Interviewer: The target is a barstar (barnase inhibitor) domain-containing protein.

Target sequence: MTELRVDLRGRRIETMKDFWDALDEPCGLPGWFGRNLDAWSDTIDTRGISEVIDSHDTLVIHVDARGLFAGNGWEARLLAETFDGDVNRLCVHPVA

Starting antibody Fv: VH: EVQLVESGGGLVQPGGSLRLSCAASGFTLEDNLMNWVRQAPGKGLEWVGQIVSIDGGITTHYAESVKGRFTISRDDSKNSLYLQMNSLKTEDTAVYYCARLDPDKDDPRAYWGQGTTVTVSS VL: DIVMTQTPLSLSVTPGQPASISCKSSQSIVFFTEYTLLNWVLQKPGQSPQRLIYELSIRDSGVPDRFSGSGSGTDFTLKISRVEAEDVGVYYCMQDLRLVTFGQGTKLEIK

Structure prediction before any mutation:
Amino acid sequence: MTELRVDLRGRRIETMKDFWDALDEPCGLPGWFGRNLDAWSDTIDTRGISEVIDSHDTLVIHVDARGLFAGNGWEARLLAETFDGDVNRLCVHPVA
Amino acid sequence: EVQLVESGGGLVQPGGSLRLSCAASGFTLEDNLMNWVRQAPGKGLEWVGQIVSIDGGITTHYAESVKGRFTISRDDSKNSLYLQMNSLKTEDTAVYYCARLDPDKDDPRAYWGQGTTVTVSS
Amino acid sequence: DIVMTQTPLSLSVTPGQPASISCKSSQSIVFFTEYTLLNWVLQKPGQSPQRLIYELSIRDSGVPDRFSGSGSGTDFTLKISRVEAEDVGVYYCMQDLRLVTFGQGTKLEIK
């Protein structure tokens, strides 16, 4: 089992745009990637879009509980719903 | 000053249609997850549905009791929210509220309108 | 759907005495293991609903500290340490983790 680990802790992520920007390189997202939740679900679940993601069995993204991921904002809730919690996981880390 | 003002309520026969409006001021509807909530006479609060913009698209969700009959829409140029109600039943008789129930990062408050009354009766 | 169940449905309290309202969810309403998305809403007679407490225990601005929310997992409680006449109304618990659902409401009256 191979895991693609994307560690975004320490990065300033305030918006969904910031989140997509942060994933471009580590996830090998093509320039035509749609930068929306439907495109993201296609990329991680259906696959066939990113060679980097597709070369791994699982995906884990680590973020700080800041900015977009501070509290329980509705954008963060909708984004979290795209991760199944098993094959594709979003780990939100408490900050002091 | 934040305000939510519902309008368009009235008396309608079963099987009829009615369109409710909610005018917002003091914040931008497009940036917020907005809800319709209703209350039948002498009964509790019941969530009807929600509308939200995310990634440049619009997403709606509905309570099972209204799915297929009600449609939520938004006109961002007028900062207004709408509830189109079709195939109305007597069970749809209620006061209808528009509400922001999820806090904004910059404004944690919840907001409710004053409500508009829909009566479905023969 | 997450079902919210309140008890009691009606409560009559002598002024100055405590009141307690229970709410139970059919499943966990915890987001990111840290945020319990449980809200308490009050509807005073003839008024629109107003939120009192969000995220389990955080009081909205202007809500007196005699109101407190607590709980864990699926079992939640709203407490009023000393009931005042202005507290009359119907109290609803509400979850907003998966869509929105309300409890049945608890009517608080003064004895």

Designer: All structures and binding changes here are computed predictions, not measurements.

Interviewer: Numbering each chain sequentially, what does heavy-chain Val52→Tyr + Gly57→Gln do?

Designer: Val52 rests against target Trp74, while Gly57 has no consistent contact. The variant ranks better and becomes the current lead. Tyr52 reaches target Leu78 as well as Trp74, and Gln57 meets target Asn36. The larger side chains probably cover more surface, though either could be responsible.

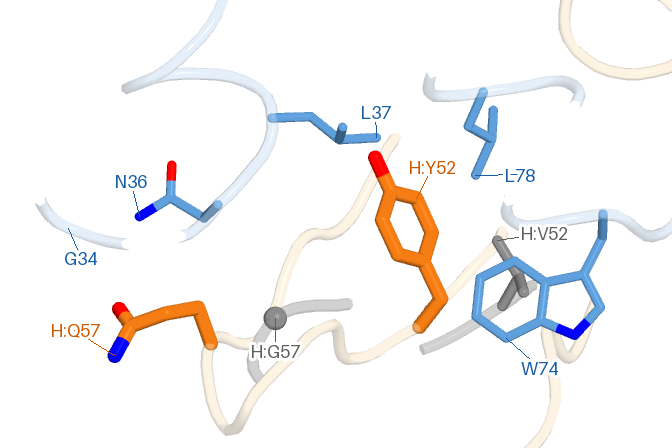
Heavy-chain Val52→Tyr + Gly57→Gln near target Asn36, Trp74 and Leu78, with old side chains gray, new ones orange and target residues blue. In every panel, a dashed line is a polar contact in that particular model; the text counts only contacts that most of the models share.

Interviewer: What about heavy-chain Pro103→Glu + light-chain Arg98→His?

Designer: Pro103 grazes target Asn72, Gly73, Trp74 and Arg77, and Arg98 forms a salt bridge with target Glu81. Predicted affinity decreases. His98 still touches Glu81 but loses the bridge, and Glu103 no longer reaches Arg77. Histidine is mostly neutral, so the lost charge pair may matter, as may the loss of proline's rigidity.

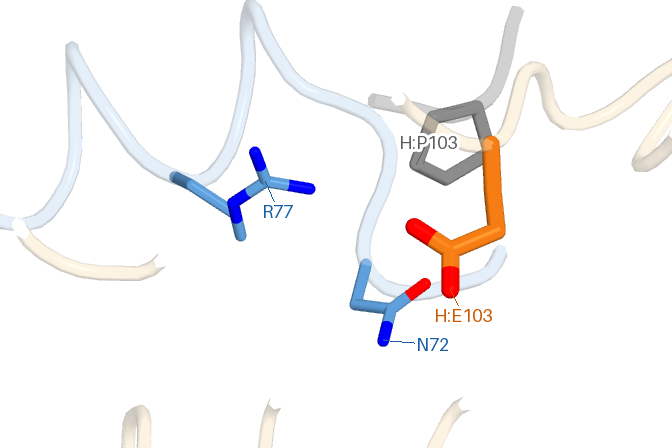
Heavy-chain Pro103→Glu beside target Asn72 and Arg77.

Interviewer: How does light-chain Tyr35→Phe fare?

Designer: Tyr35 lies against target Gly71 and Asn72. The mutation is predicted to be harmless but no improvement, so it is not kept. Phe35 holds both contacts, suggesting the hydroxyl adds little here, while light-chain Leu37 loses touch with target Arg77.

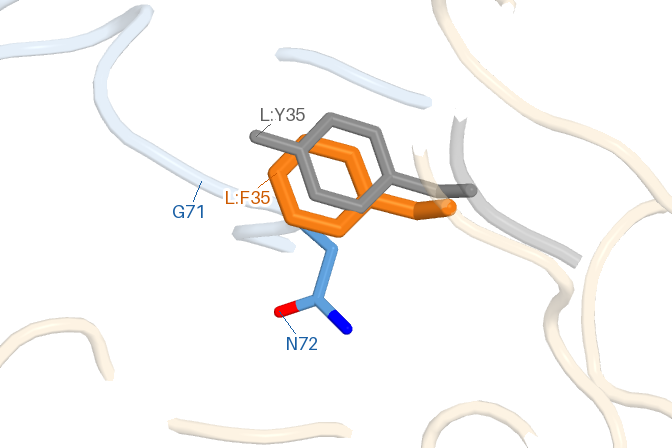
Light-chain Tyr35→Phe beside target Gly71 and Asn72.

Interviewer: And heavy-chain Tyr52→Trp + Asp55→Gln?

Designer: Tyr52 covers target Trp74 and Leu78. In the current lead, Asp55 touches target Trp20 and makes a salt bridge with target Arg35. The variant ranks far worse, and the antibody cannot be placed reliably on the target. Crowding by tryptophan and loss of the charge pair are plausible causes, but there are no dependable contacts to check.

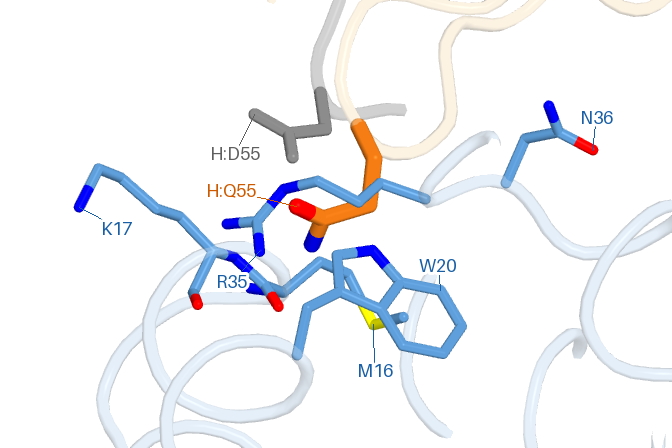
Heavy-chain Asp55→Gln, overlaid on the earlier design's pose, near target Trp20, Arg35 and Asn36.

Interviewer: What happens with heavy-chain Leu33→Arg + light-chain Phe31→Leu?

Designer: Leu33 contacts target Trp74, and Phe31 spans target Asn72, Ala76, Arg77 and Ala80. The pair is predicted to diminish binding. Arg33 adds target Leu78 but brings a positive charge close to Arg77, and Leu31 gives up Ala76. Some contacts form elsewhere, while heavy-chain Asp55 loses its salt bridge. Repulsion and reduced packing could both contribute.

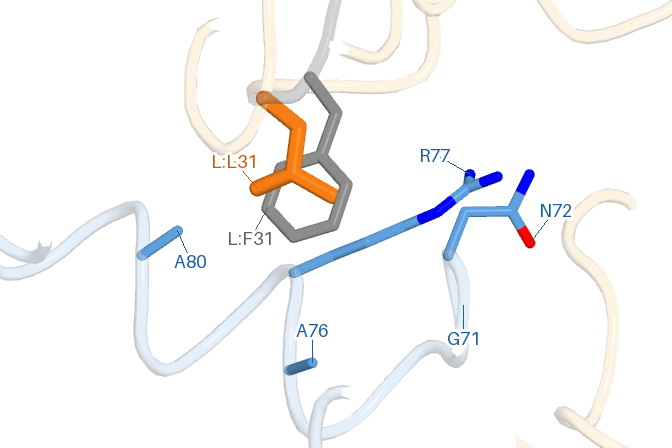
Light-chain Phe31→Leu among target Asn72, Ala76, Arg77 and Ala80.

Interviewer: What about heavy-chain Tyr52→Trp + light-chain Tyr35→Pro?

Designer: Tyr52 sits on target Trp74 and Leu78, and Tyr35 on target Gly71 and Asn72. This variant is far inferior by the score, with no trustworthy binding arrangement. Both variants containing Trp52 behave this way, which casts suspicion on its bulk, although proline could also distort the first light-chain binding loop.

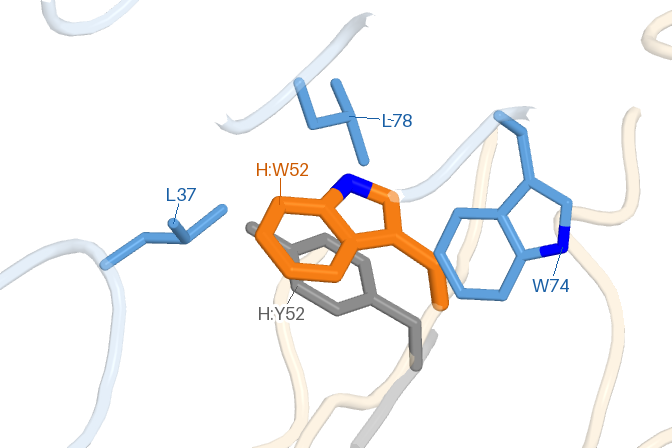
Heavy-chain Tyr52→Trp near target Leu37, Trp74 and Leu78.

Interviewer: What does heavy-chain Asp55→Arg do alone?

Designer: Asp55 touches target Trp20 and pairs with target Arg35. Reversing its charge is predicted to be harmful. Arg55 lies against Arg35, so attraction probably turns into repulsion. New hydrogen bonds, from heavy-chain Gln57 to target Asp38 and between the backbones of heavy-chain Pro103 and target Trp74, do not make up for it.

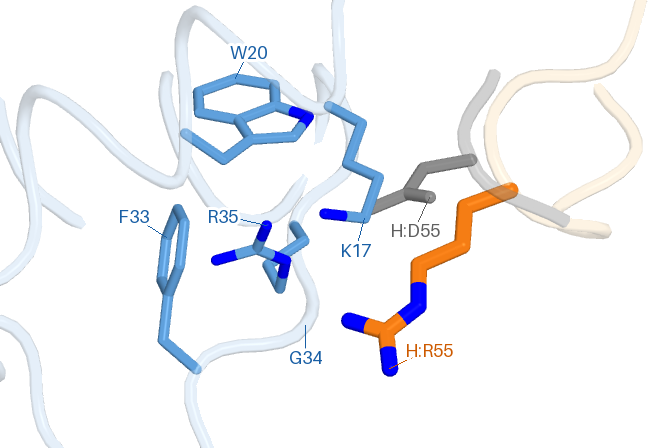
Heavy-chain Asp55→Arg near target Lys17, Trp20 and Arg35.

Interviewer: And heavy-chain Leu33→Ile?

Designer: Leu33 leans on target Trp74. Predicted affinity is essentially unchanged, and the current lead stays. Ile33 makes the same contact, so a similarly sized hydrophobic side chain seems to serve equally well.

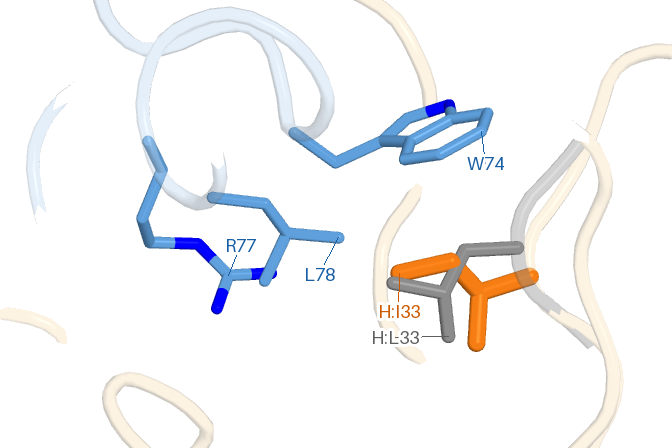
Heavy-chain Leu33→Ile near target Trp74, Arg77 and Leu78.

Interviewer: How does heavy-chain Asn32→Thr + Lys105→Asn compare?

Designer: Asn32 only brushes target Trp74, whereas Lys105 forms a salt bridge with target Glu14. The variant ranks worse. Thr32 remains marginal, and Asn105 loses the bridge, just skimming target Gly67, Ala70 and Gly71. Losing lysine's reach and charge looks the likelier cause, but this pair does not isolate it.

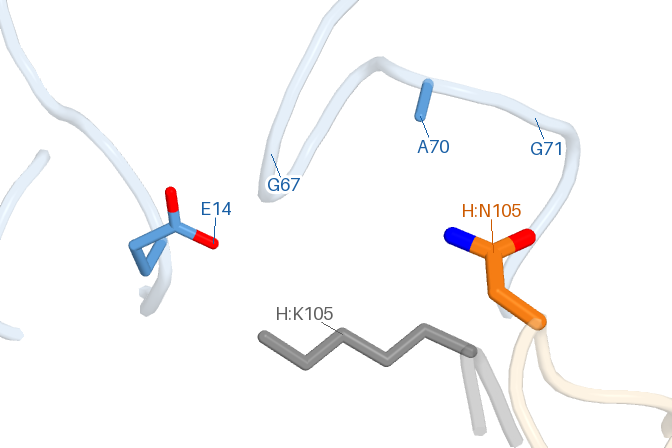
Heavy-chain Lys105→Asn near target Glu14, Gly67, Ala70 and Gly71.

Interviewer: What about heavy-chain Asp102→Phe + Lys105→Pro?

Designer: Both original residues make salt bridges, Asp102 with target Arg77 and Lys105 with target Glu14. Predicted affinity decreases. Phe102 settles against target Trp74 and Arg77, and Pro105 against target Gly73. The new packing apparently fails to offset the lost bridges, or proline may strain the loop.

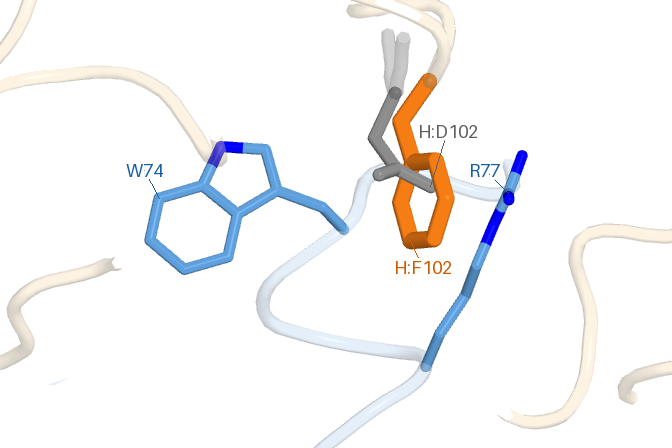
Heavy-chain Asp102→Phe beside target Trp74 and Arg77.

Interviewer: And heavy-chain Asp102→Ile + light-chain Phe32→Gln?

Designer: Asp102 pairs with target Arg77, and Phe32 touches target Ala80, Leu90 and Val92. The combination is predicted to boost binding and becomes the current lead. Ile102 trades the salt bridge for packing against target Trp74 and Arg77. Gln32 keeps only Val92, and light-chain Phe31 loses target Ala76. Meanwhile, heavy-chain Asp31 and Pro103 gain backbone hydrogen bonds with Trp74, and Pro103 presses against Arg77. A closer fit around Trp74 may explain the gain, though neither mutation can be credited alone.

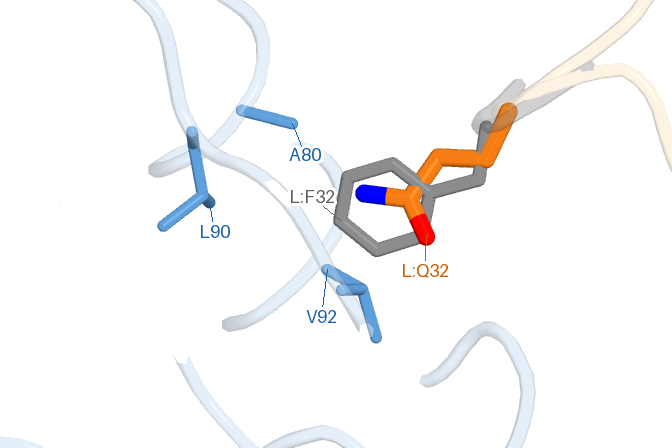
Light-chain Phe32→Gln near target Ala80, Leu90 and Val92.

Interviewer: What does light-chain Tyr35→Phe do in this background?

Designer: Tyr35 still contacts target Gly71 and Asn72. This time the variant is superior by the score and becomes the current lead. Phe35 retains only Asn72, and heavy-chain Lys105 loses its bridge to target Glu14, so the contacts do not explain the gain. The same mutation was neutral earlier, suggesting that its value depends on the surrounding residues.

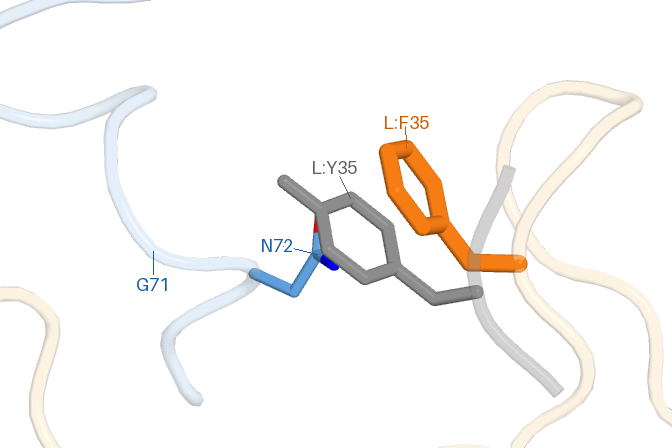
Light-chain Tyr35→Phe with target Gly71 and Asn72.

Interviewer: How about heavy-chain Lys105→Asn by itself?

Designer: Lys105 now lies along target Gly67 and Leu68. Predicted affinity decreases sharply, even though Asn105 hydrogen-bonds to the target backbone at Gly67, Leu68 and Gly73. The current lead already lacks the Glu14 bridge, so lysine's length or overall charge may be what counts. New hydrogen bonds need not repay the cost of stripping water from polar groups.

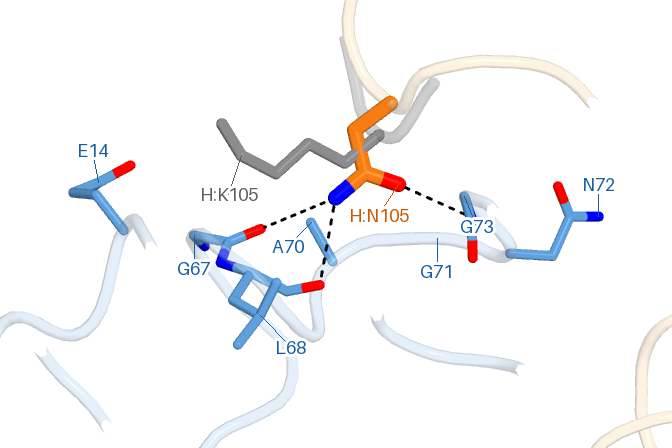
Heavy-chain Lys105→Asn near target Glu14, Gly67, Leu68 and Gly73.

Interviewer: What happens with heavy-chain Ile102→His + Pro103→Asp?

Designer: Ile102 contacts target Trp74 and Arg77, while Pro103 bonds to the Trp74 backbone and rests against Arg77. The variant ranks far worse. His102 hydrogen-bonds to Arg77 but leaves Trp74, and Asp103 keeps the backbone bond without the Arg77 packing. Lost nonpolar contact is a likely cause, with each mutation's share unclear.

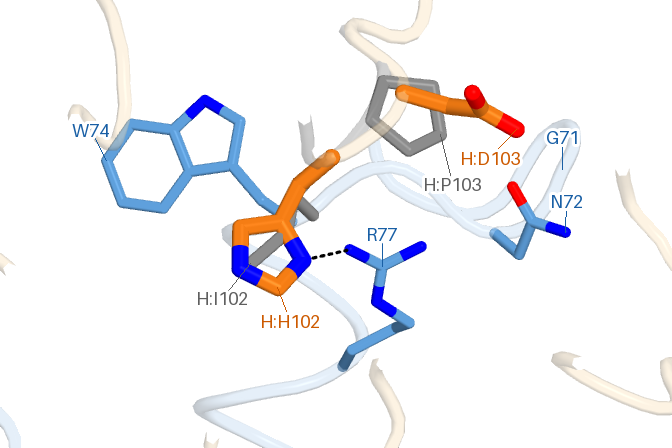
Heavy-chain Ile102→His + Pro103→Asp near target Asn72, Trp74 and Arg77.

Interviewer: And heavy-chain Leu33→Phe?

Designer: Leu33 sits against target Trp74. The mutation is predicted to be very harmful, and no reliable placement on the target emerges. Since isoleucine was tolerated, the aromatic ring may simply be too large for this spot.

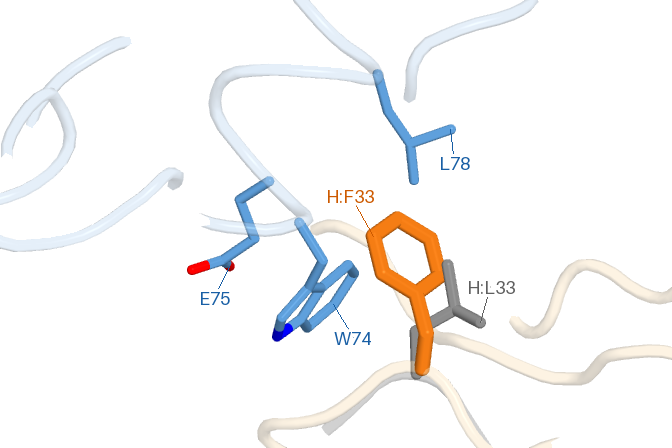
Heavy-chain Leu33→Phe, overlaid on the earlier design's pose, near target Trp74, Glu75 and Leu78.

Interviewer: How does heavy-chain Asp31→Glu + Tyr52→Arg fare?

Designer: Asp31 has a backbone hydrogen bond with target Trp74, and Tyr52 covers target Trp74 and Leu78. The variant ranks about level and is not adopted. Both replacements preserve those contacts, with arginine's long stem probably standing in for the ring. Heavy-chain Asp55 exchanges its salt bridge for contact with target Met16 and Trp20, and heavy-chain Ile54 gains target Glu75.

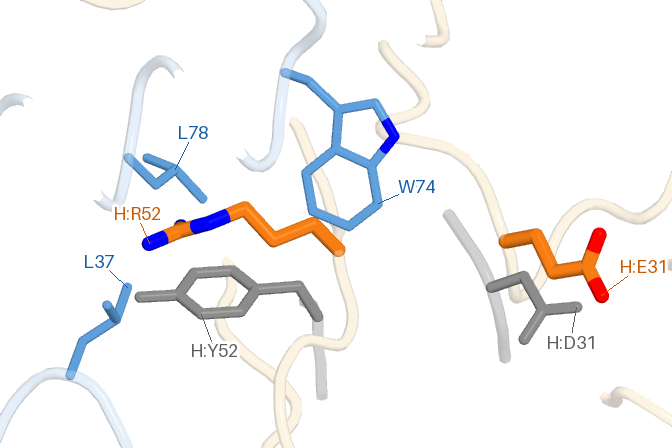
Heavy-chain Asp31→Glu + Tyr52→Arg near target Leu37, Trp74 and Leu78.

Interviewer: What does heavy-chain Pro103→Asp do alone?

Designer: Pro103 shares a backbone hydrogen bond with target Trp74 and lies against target Arg77. The mutation is predicted to diminish binding greatly. Asp103 keeps that bond and even forms a salt bridge with Arg77, so the contacts alone do not explain the drop. Proline may hold the loop in shape, or burying a carboxylate may cost more than the bridge returns. Either idea fits the earlier variants with an acid here.

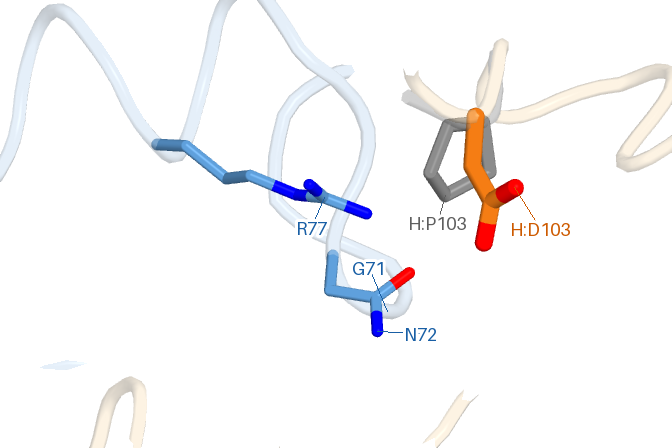
Heavy-chain Pro103→Asp near target Gly71, Asn72 and Arg77.

Interviewer: What about heavy-chain Asn32→Asp + light-chain Thr33→Asn?

Designer: Asn32 grazes target Trp74, and Thr33 makes no lasting contact. The variant is inferior by the score. Asp32 and Asn33 are just as peripheral, so the contacts offer no explanation.

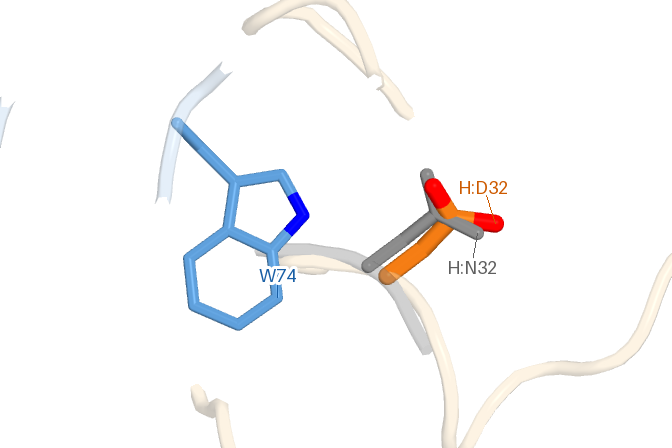
Heavy-chain Asn32→Asp beside target Trp74.

Interviewer: Which design ranks best overall?

Designer: The one carrying heavy-chain Val52→Tyr + Gly57→Gln + Asp102→Ile and light-chain Phe32→Gln + Tyr35→Phe. It ranks far better than the start, and its interface is predicted with confidence.

Its sequence is: VH: EVQLVESGGGLVQPGGSLRLSCAASGFTLEDNLMNWVRQAPGKGLEWVGQIYSIDGQITTHYAESVKGRFTISRDDSKNSLYLQMNSLKTEDTAVYYCARLIPDKDDPRAYWGQGTTVTVSS VL: DIVMTQTPLSLSVTPGQPASISCKSSQSIVFQTEFTLLNWVLQKPGQSPQRLIYELSIRDSGVPDRFSGSGSGTDFTLKISRVEAEDVGVYYCMQDLRLVTFGQGTKLEIK

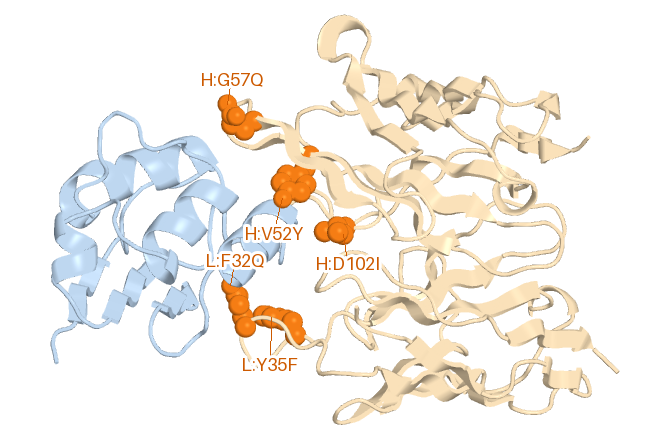
The whole final complex, with the target pale blue, the antibody pale orange and side chains that differ from the start as orange spheres.

Interviewer: What does this target want from a binder?

Designer: The predictions favor snug, largely nonpolar packing around target Trp74, Arg77 and Leu78. On the heavy chain, that means leucine or isoleucine at 33, a side chain that reaches Leu78 at 52, such as tyrosine, and Ile54, Ile102 and Pro103. Backbone hydrogen bonds link positions 31 and 103 to Trp74. Farther out, they favor heavy-chain Asp55 facing target Arg35 and the long heavy-chain Lys105 beside target Gly67 and Leu68.

On the light chain, the best-ranked design sets Phe31 and Phe35 against target Asn72, which also hydrogen-bonds to Glu55. Light-chain Leu37 and Asp96 give target Arg77 packing and a charge partner, and light-chain Arg98 seems worth keeping.

On the heavy chain, the predictions disfavor phenylalanine at 33, arginine at 55, aspartate at 103 and asparagine at 105. Tryptophan at 52 is also suspect, though seen only in pairs. At this site, they generally favor preserving the packing over trading it for an extra hydrogen bond or salt bridge.